Reading a nanobody interface on a MerR-type domain

A histidine, able both to pack and to hydrogen-bond, projects from a helix of the target, an HTH merR-type domain-containing protein from unclassified Bacteroidota. Beside it lies a small hydrophobic patch bordered by charged residues. The binder is a nanobody, numbered sequentially along its chain. All structures here are modeled, so every effect on binding is a prediction, not a measurement.

Target sequence: MAEKLFYKIGEVADILSITPSQLRYWEQEFSFLKPKKNDKGTRYYSQKNIVQAQLVFHLLKEKGMTIAGAREYLERRKNDQSLEKLEVISTLKKTKTLLTEISQLLDSVK

Starting nanobody: QVQLQESGGGLVQAGGSLRLSCAASGSTISNELMGWYRQAPGKQREFVAISFLDSTNYAGSVKGRFTISRDNAKNTVYLQMNSLEPEDTAVYYCNVYLNDQLYWGQGTQVTVSA

Modelled complex:
């Protein structure tokens, strides 16, 4: 994927049909949206940053959430993803235990 | 690591239709932010469609002609493209935003002839 590495805030705002001021405000309110900035404060958005901004746009403009509601939703979602990881680990541990029990049962059947 | 594989591209005449598929492996995508983007030669990669939970959003240039959908049982996202125009010619990429990482497929070529 050898394409444009960074986008200026104006380009991203145009993609979303919002103002650069609104994008700057979202950067302040959503901690995960952190484009690179130089010493003058010029923002350099990666493709990942654009996808993150589209997520914020969706929650605020399409789902109609408040800033606080969107933050709460995203925090809950992050916790749910963590629980999914823990469930995978738990399943793997249970599988290992079952395989050990099967092996022991096979050894005891003589 | 999640891996994405697009398929369904090809050559089609203007006014025609294509359906792109993006199959995910290595992770479940059912509640993840997935999208379609495209890149024409010499241009920046641009947004086409995004699906998140039960909601979708489209670029203005494709709204009403393209439909993104999911089949969570197959771990797959689709892009139904109708009323295709030569301006839709591009490599189409799917992506997923998962665990703070953005993953891309390899792309599938769509060519719309006049």
């Amino acid at each position: 994927m050898a394409e444009k590495l960074f986008y200026k805030i104006g380009e991203v705002a145009d993609i979303l049909s919002i103002t650069p001021s609104q994008l700057r405000y979202w950067e302040q309110e959503f901690s995960f949206l952190k484009p690179k900035k130089n010493d003058k404060g010029t923002r350099y958005y990666s493709q990942k940053n654009i996808v993150q901004a589209q997520l914020v746009f969706h929650l605020l403009k399409e789902k109609g959430m408040t800033i606080a509601g969107a933050r709460e939703y995203l925090e809950r979602r992050k916790n749910d993803q963590s629980l999914e990881k823990l469930e995978v680990i738990s399943t793997l541990k249970k599988t290992k235990t079952l395989l050990t029990e099967i092996s022991q049962l096979l050894d005891s059947v003589k | 690591q999640v891996q994405l594989q697009e398929s369904g591209g090809g050559l089609v005449q203007a006014g025609g239709s294509l359906r792109l598929s993006c199959a995910a492996s290595g992770s479940t995508i059912s509640n993840e932010l997935m999208g379609w983007y495209r890149q024409a030669p010499g241009k920046q990669r641009e947004f086409v469609a995004i699906s998140f939970l039960d909601s979708t959003n489209y670029a203005g240039s494709v709204k009403g002609r393209f439909t993104i959908s999911r089949d969570n049982a197959k771990n797959t996202v689709y892009l139904q493209m109708n009323s295709l125009e030569p301006e839709d010619t591009a490599v189409y990429y799917c992506n997923v935003y998962l665990n703070d990482q953005l993953y891309w497929g390899q792309g599938t070529q769509v060519t719309v002839s006049a």

The starting design is the first baseline. Each variant is made from the baseline and replaces it only if predicted to bind better.

F52L + L102A gives a poorer predicted binder. In the baseline, Phe52 of CDR2 rests against that histidine, target His58, along with Leu55, Tyr73 and Arg77, while Leu102 of CDR3 covers target Gln47, Lys48 and Val51. Both replacements are smaller and may leave gaps, but the variant has no reliable pose to confirm this.

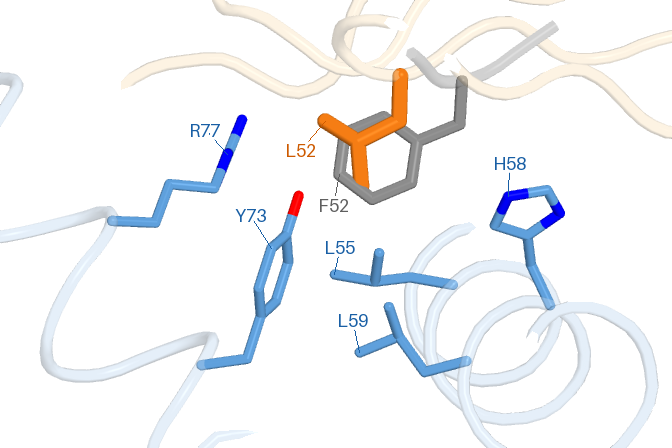
F52L near target Leu55, His58, Tyr73 and Arg77, with the old side chain gray, the new one orange and target residues blue. Each close-up shows one of several predicted models, with close polar atoms joined by dashes; only those that persist from model to model count as bonds in the text.

N31Q + E32H + F52N is predicted to diminish binding. In CDR1, Asn31 only grazes target Arg77, but Glu32 forms a salt bridge with it and hydrogen-bonds to target Gln81. The new contacts are uncertain; losing either that negative charge or the binder's Phe52 ring could be responsible.

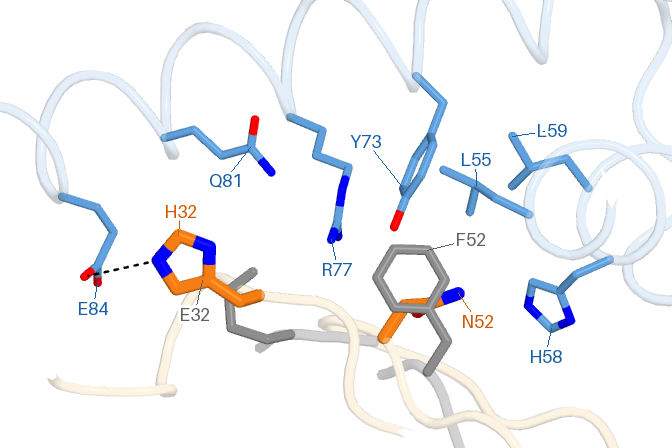
F52N and E32H near target His58, Tyr73, Arg77 and Gln81.

L102Q alone makes a poorer predicted binder. No dependable pose emerges, but a polar amide plausibly suits target Val51 and the hydrocarbon stem of Lys48 less than leucine does.

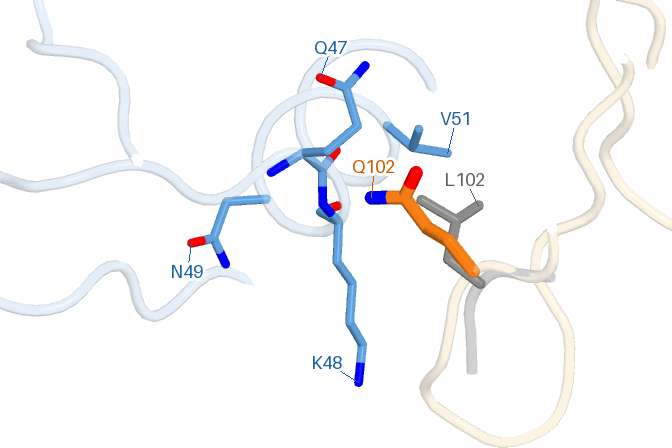
L102Q laid onto the earlier pose, beside target Gln47, Lys48 and Val51.

With L33F + L53R + T56R, predicted binding diminishes. Binder Leu33 originally touches target Leu55, Leu53 touches target Tyr73, and Thr56 skims the surface. Crowding by the new ring or added positive charge near target Arg77 might hurt, though the pose is too uncertain to tell.

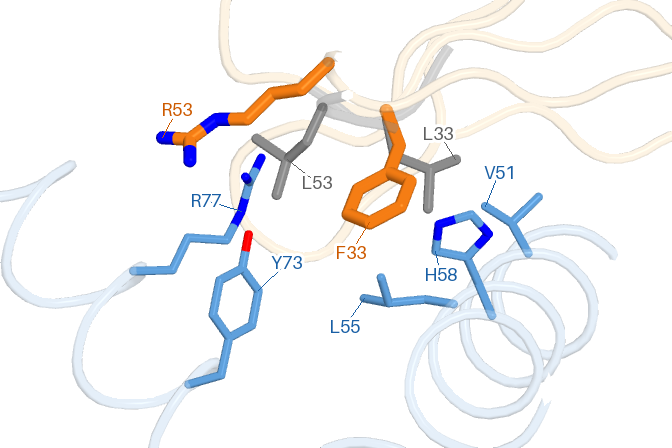
L33F and L53R laid onto the earlier pose, near target Leu55, Tyr73 and Arg77.

N57D, in CDR2, is predicted to diminish binding. Asn57 lies against target Glu62 in this baseline. Aspartate keeps the shape but adds a negative charge, so repulsion is a reasonable inference, although the variant cannot be placed reliably.

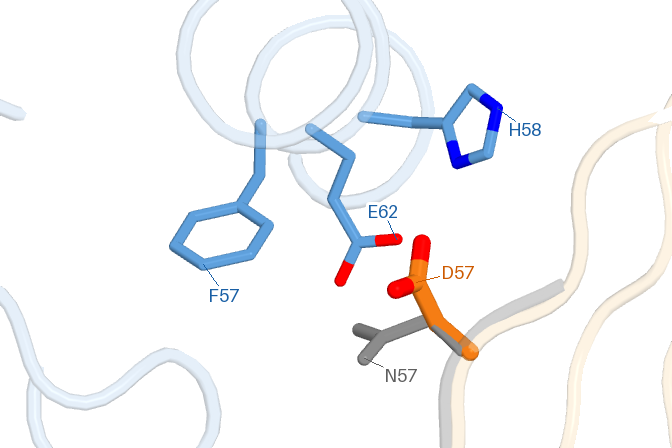
N57D laid onto the earlier pose, beside target Phe57, His58 and Glu62.

L33V is predicted to boost binding greatly and becomes the baseline. The shorter CDR1 side chain touches target Val51 as well as Leu55, and the framework contacts shift. Binder Tyr37 and Phe47 leave target Gln54, the first to lean on target Gln47 and the second to make a backbone hydrogen bond with target Tyr7. Binder Gln44 loses its contact with that tyrosine, while Arg45 gains one with target Glu3. Removing one carbon apparently lets the whole nanobody settle differently.

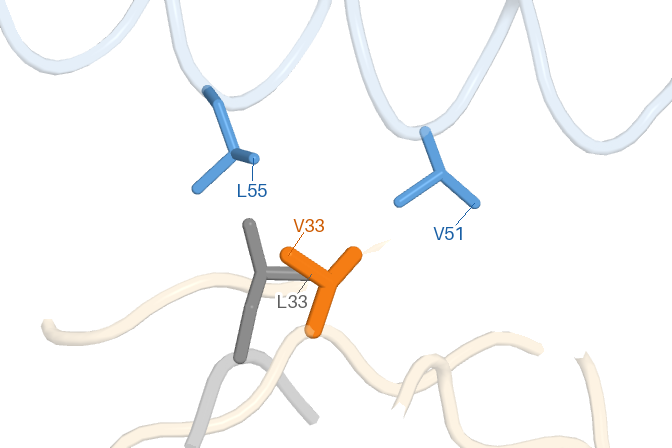
L33V beside target Val51 and Leu55.

S55T yields a far poorer predicted binder. In the new baseline, Ser55 of CDR2 hydrogen-bonds to target Gln54 and His58. Threonine keeps the surrounding packing and the histidine bond but loses the glutamine bond. Neighboring binder Asp54 also loses its salt bridge to target Lys63, while escaping the like charge of Glu62. The added methyl group may displace the loop in this setting.

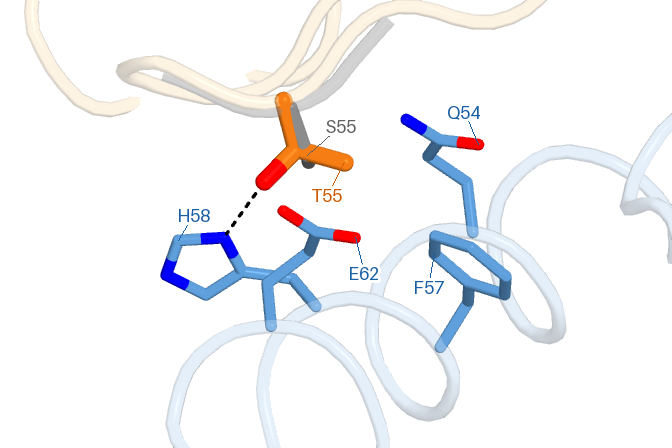
S55T among target Gln54, Phe57, His58 and Glu62.

N31Q + Y97I sharply diminishes predicted binding. Binder Asn31 has a backbone hydrogen bond with target Arg77 in the baseline, and Tyr97 of CDR3 spreads across target Lys48, Val51 and Leu55. Isoleucine may not cover that surface, but no trustworthy pose results, and neither mutation is tested alone.

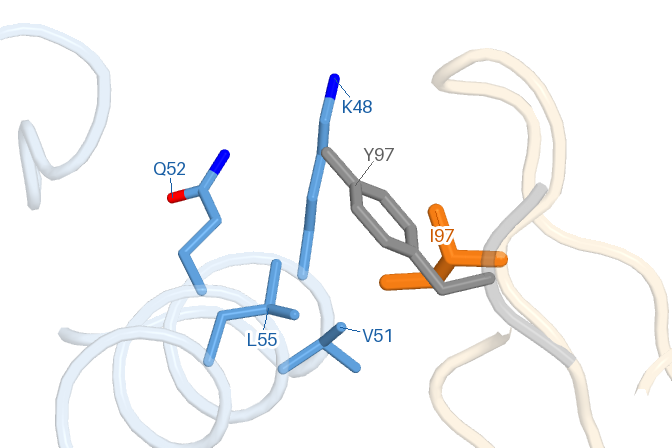
Y97I laid onto the earlier pose, near target Lys48, Val51 and Leu55.

D54T + S55T + L102F is a better predicted binder, and all three mutations carry forward. Binder Phe102 reaches target Val51, which leucine no longer touches in the baseline. Binder Thr54 gives up both the attraction to target Lys63 and the repulsion from Glu62, while Thr55 holds target His58 and now has a backbone hydrogen bond with target Gln54. Elsewhere, the binder's own Lys63 gains hydrogen bonds to target Asp14 and Ser17, and its Asp100 loses one to target Lys48. S55T, costly alone, may be tolerated because the glutamine link survives here, but no single mutation can take the credit.

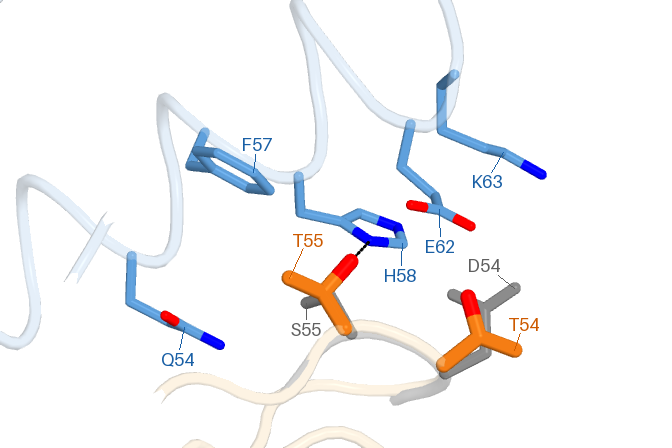
S55T and D54T near target Gln54, His58, Glu62 and Lys63.

F52Q + T56I + Y97T produces a far poorer predicted binder, with no well-defined pose. Binder Thr56 makes little contact, so suspicion falls on losing two rings: Phe52 against target Leu55, His58 and Arg77, and Tyr97 against target Lys48 and Val51.

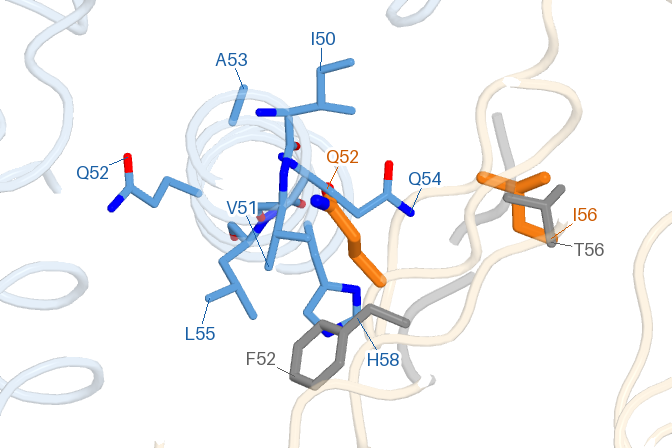
F52Q and T56I laid onto the earlier pose, near target Gln54, Leu55 and His58.

E32D + V33I + L98F is predicted to diminish binding greatly. The shorter aspartate may fall short of target Arg77 and Gln81, and isoleucine may crowd target Val51 and Leu55. Binder Leu98 has no consistent target contact to lose. With the pose unresolved, these explanations remain tentative.

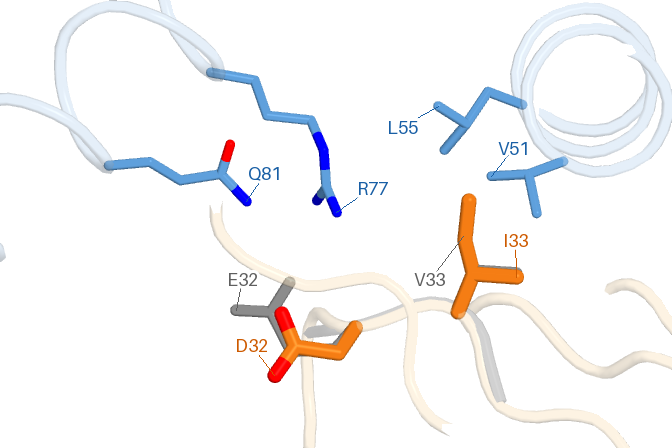
V33I and E32D laid onto the earlier pose, near target Val51, Leu55, Arg77 and Gln81.

E32D + N57V is also a far poorer predicted binder. Binder Asn57 by now nestles against target Ile15 and Leu16 and hydrogen-bonds to target Gln54. Valine's side chain cannot make that bond, though the shortened acid could equally be responsible, and the model offers no firm placement.

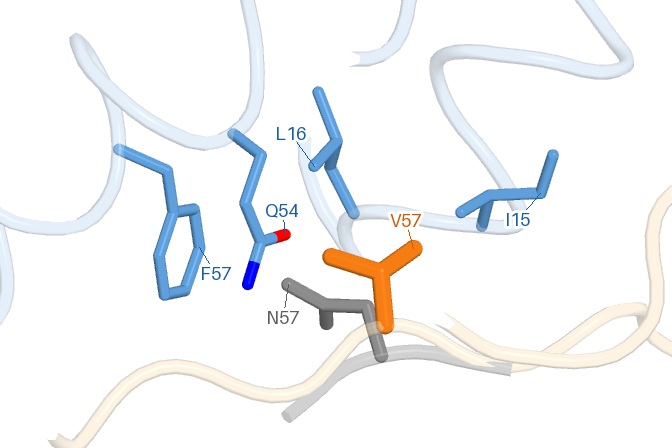
N57V laid onto the earlier pose, beside target Ile15, Leu16 and Gln54.

S51A + L53V + F102L diminishes predicted binding. The two CDR2 positions keep their partners, 51 brushing target Gln54 and 53 resting on target His58. Binder Leu102, however, loses target Val51. Binder Asp100 regains its bond to target Lys48, while binder Lys63 loses its bond to the target Asp14 backbone. This supports a role for the phenylalanine's reach without isolating it.

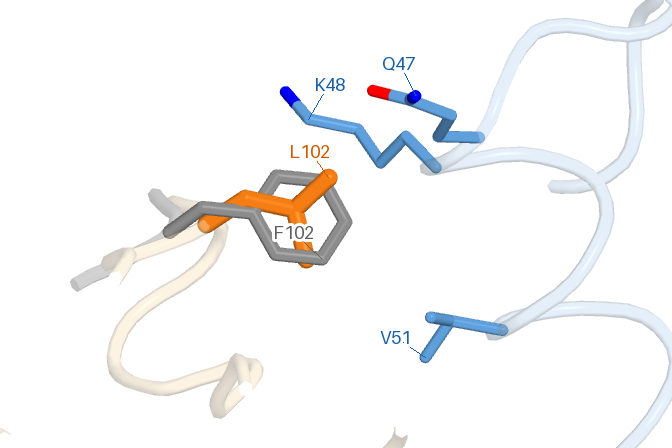
F102L beside target Gln47, Lys48 and Val51.

T54H + Y58L + F102H makes a far poorer predicted binder whose placement is uncertain. Binder Thr54 and Tyr58 hardly meet the target, so one plausible cause is the more polar ring at position 102, facing target Val51. Effects on the shape of CDR2 are also possible.

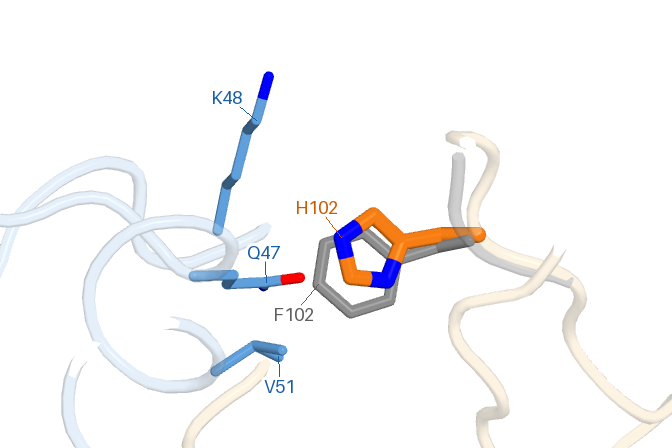
F102H laid onto the earlier pose, beside target Gln47, Lys48 and Val51.

V33L + Y97E is predicted to diminish binding severely. It undoes the favorable valine mutation and puts a charge where binder Tyr97 covers target Val51. Glutamate might in principle pair with target Lys48, but no credible pose supports that.

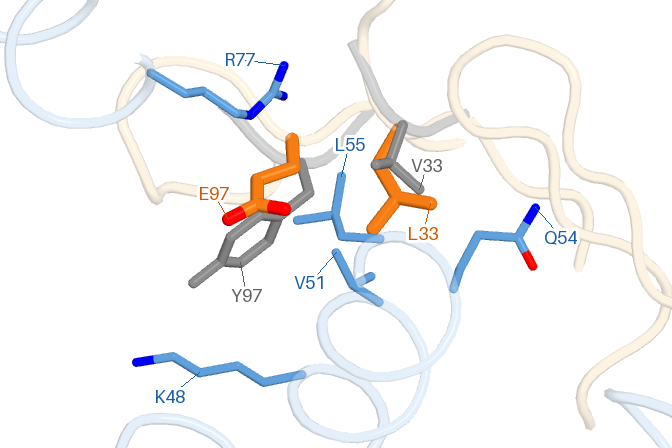
Y97E and V33L laid onto the earlier pose, near target Lys48, Val51 and Leu55.

F52Y + T54E is predicted to boost binding, and both mutations join the baseline. Binder Tyr52 preserves the ring's packing against target Leu55, His58 and Arg77 and adds hydrogen bonds to Tyr73 and Arg77. Binder Glu54 restores the salt bridge to target Lys63, although it sits near the like charge of Glu62. Framework Gln44 also picks up target Ala2. Either mutation, or both, could supply the gain.

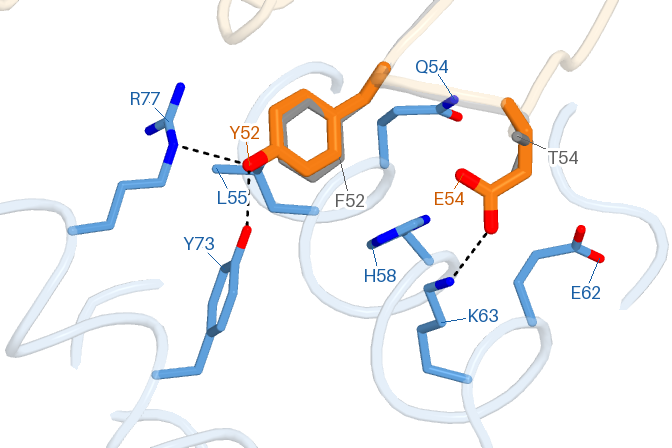
F52Y and T54E near target His58, Glu62, Lys63, Tyr73 and Arg77.

S51L + Y58N + Y97W gives a far poorer predicted binder. Tryptophan may be too bulky where binder Tyr97 meets target Lys48 and Val51. Binder Ser51 and Tyr58 make only glancing contact, and without a reliable pose the contacts do not settle the cause.

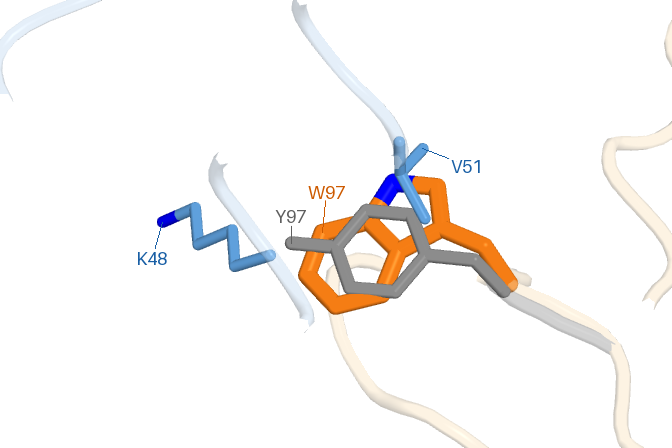
Y97W laid onto the earlier pose, beside target Lys48 and Val51.

The best design overall carries L33V + F52Y + D54E + S55T + L102F relative to the start. It is a far better predicted binder, with a confidently modeled interface.

Final nanobody: QVQLQESGGGLVQAGGSLRLSCAASGSTISNEVMGWYRQAPGKQREFVAISYLETTNYAGSVKGRFTISRDNAKNTVYLQMNSLEPEDTAVYYCNVYLNDQFYWGQGTQVTVSA

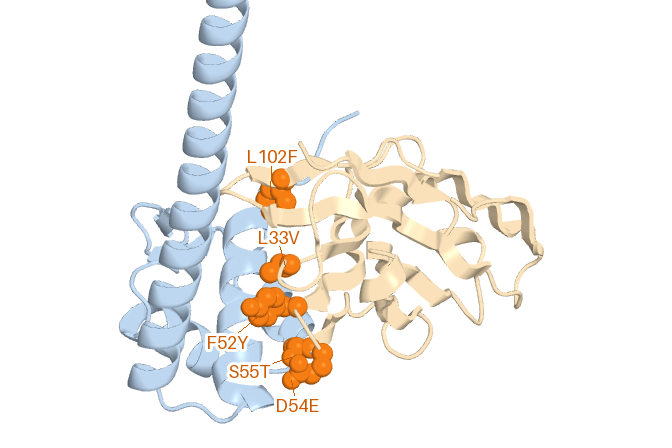
The whole final complex, with the target pale blue, the binder pale orange and side chains that differ from the start as orange spheres.

For this target, the predictions favor a compact hydrophobic residue flanked by aromatic rings. Binder Val33, the only gain traced to a single mutation, fits against target Val51 and Leu55. On one side, binder Tyr97 and Phe102 cover target Lys48 and Val51. On the other, binder Tyr52 lies against target His58 and adds hydrogen bonds at the edge of the patch.

Around that core, they favor polar side chains with suitable reach: glutamate at binder position 32 for target Arg77, possibly another at 54 for target Lys63, and hydrogen bonds from positions 55 and 57 to target Gln54. Framework Arg45 and Phe47 extend the interface along the target's N-terminal region. The predictions argue against enlarging binder position 33, removing the rings at 52 or 97, making 102 small or polar, and replacing Glu32 or Asn57, though much of that evidence comes from combined mutations.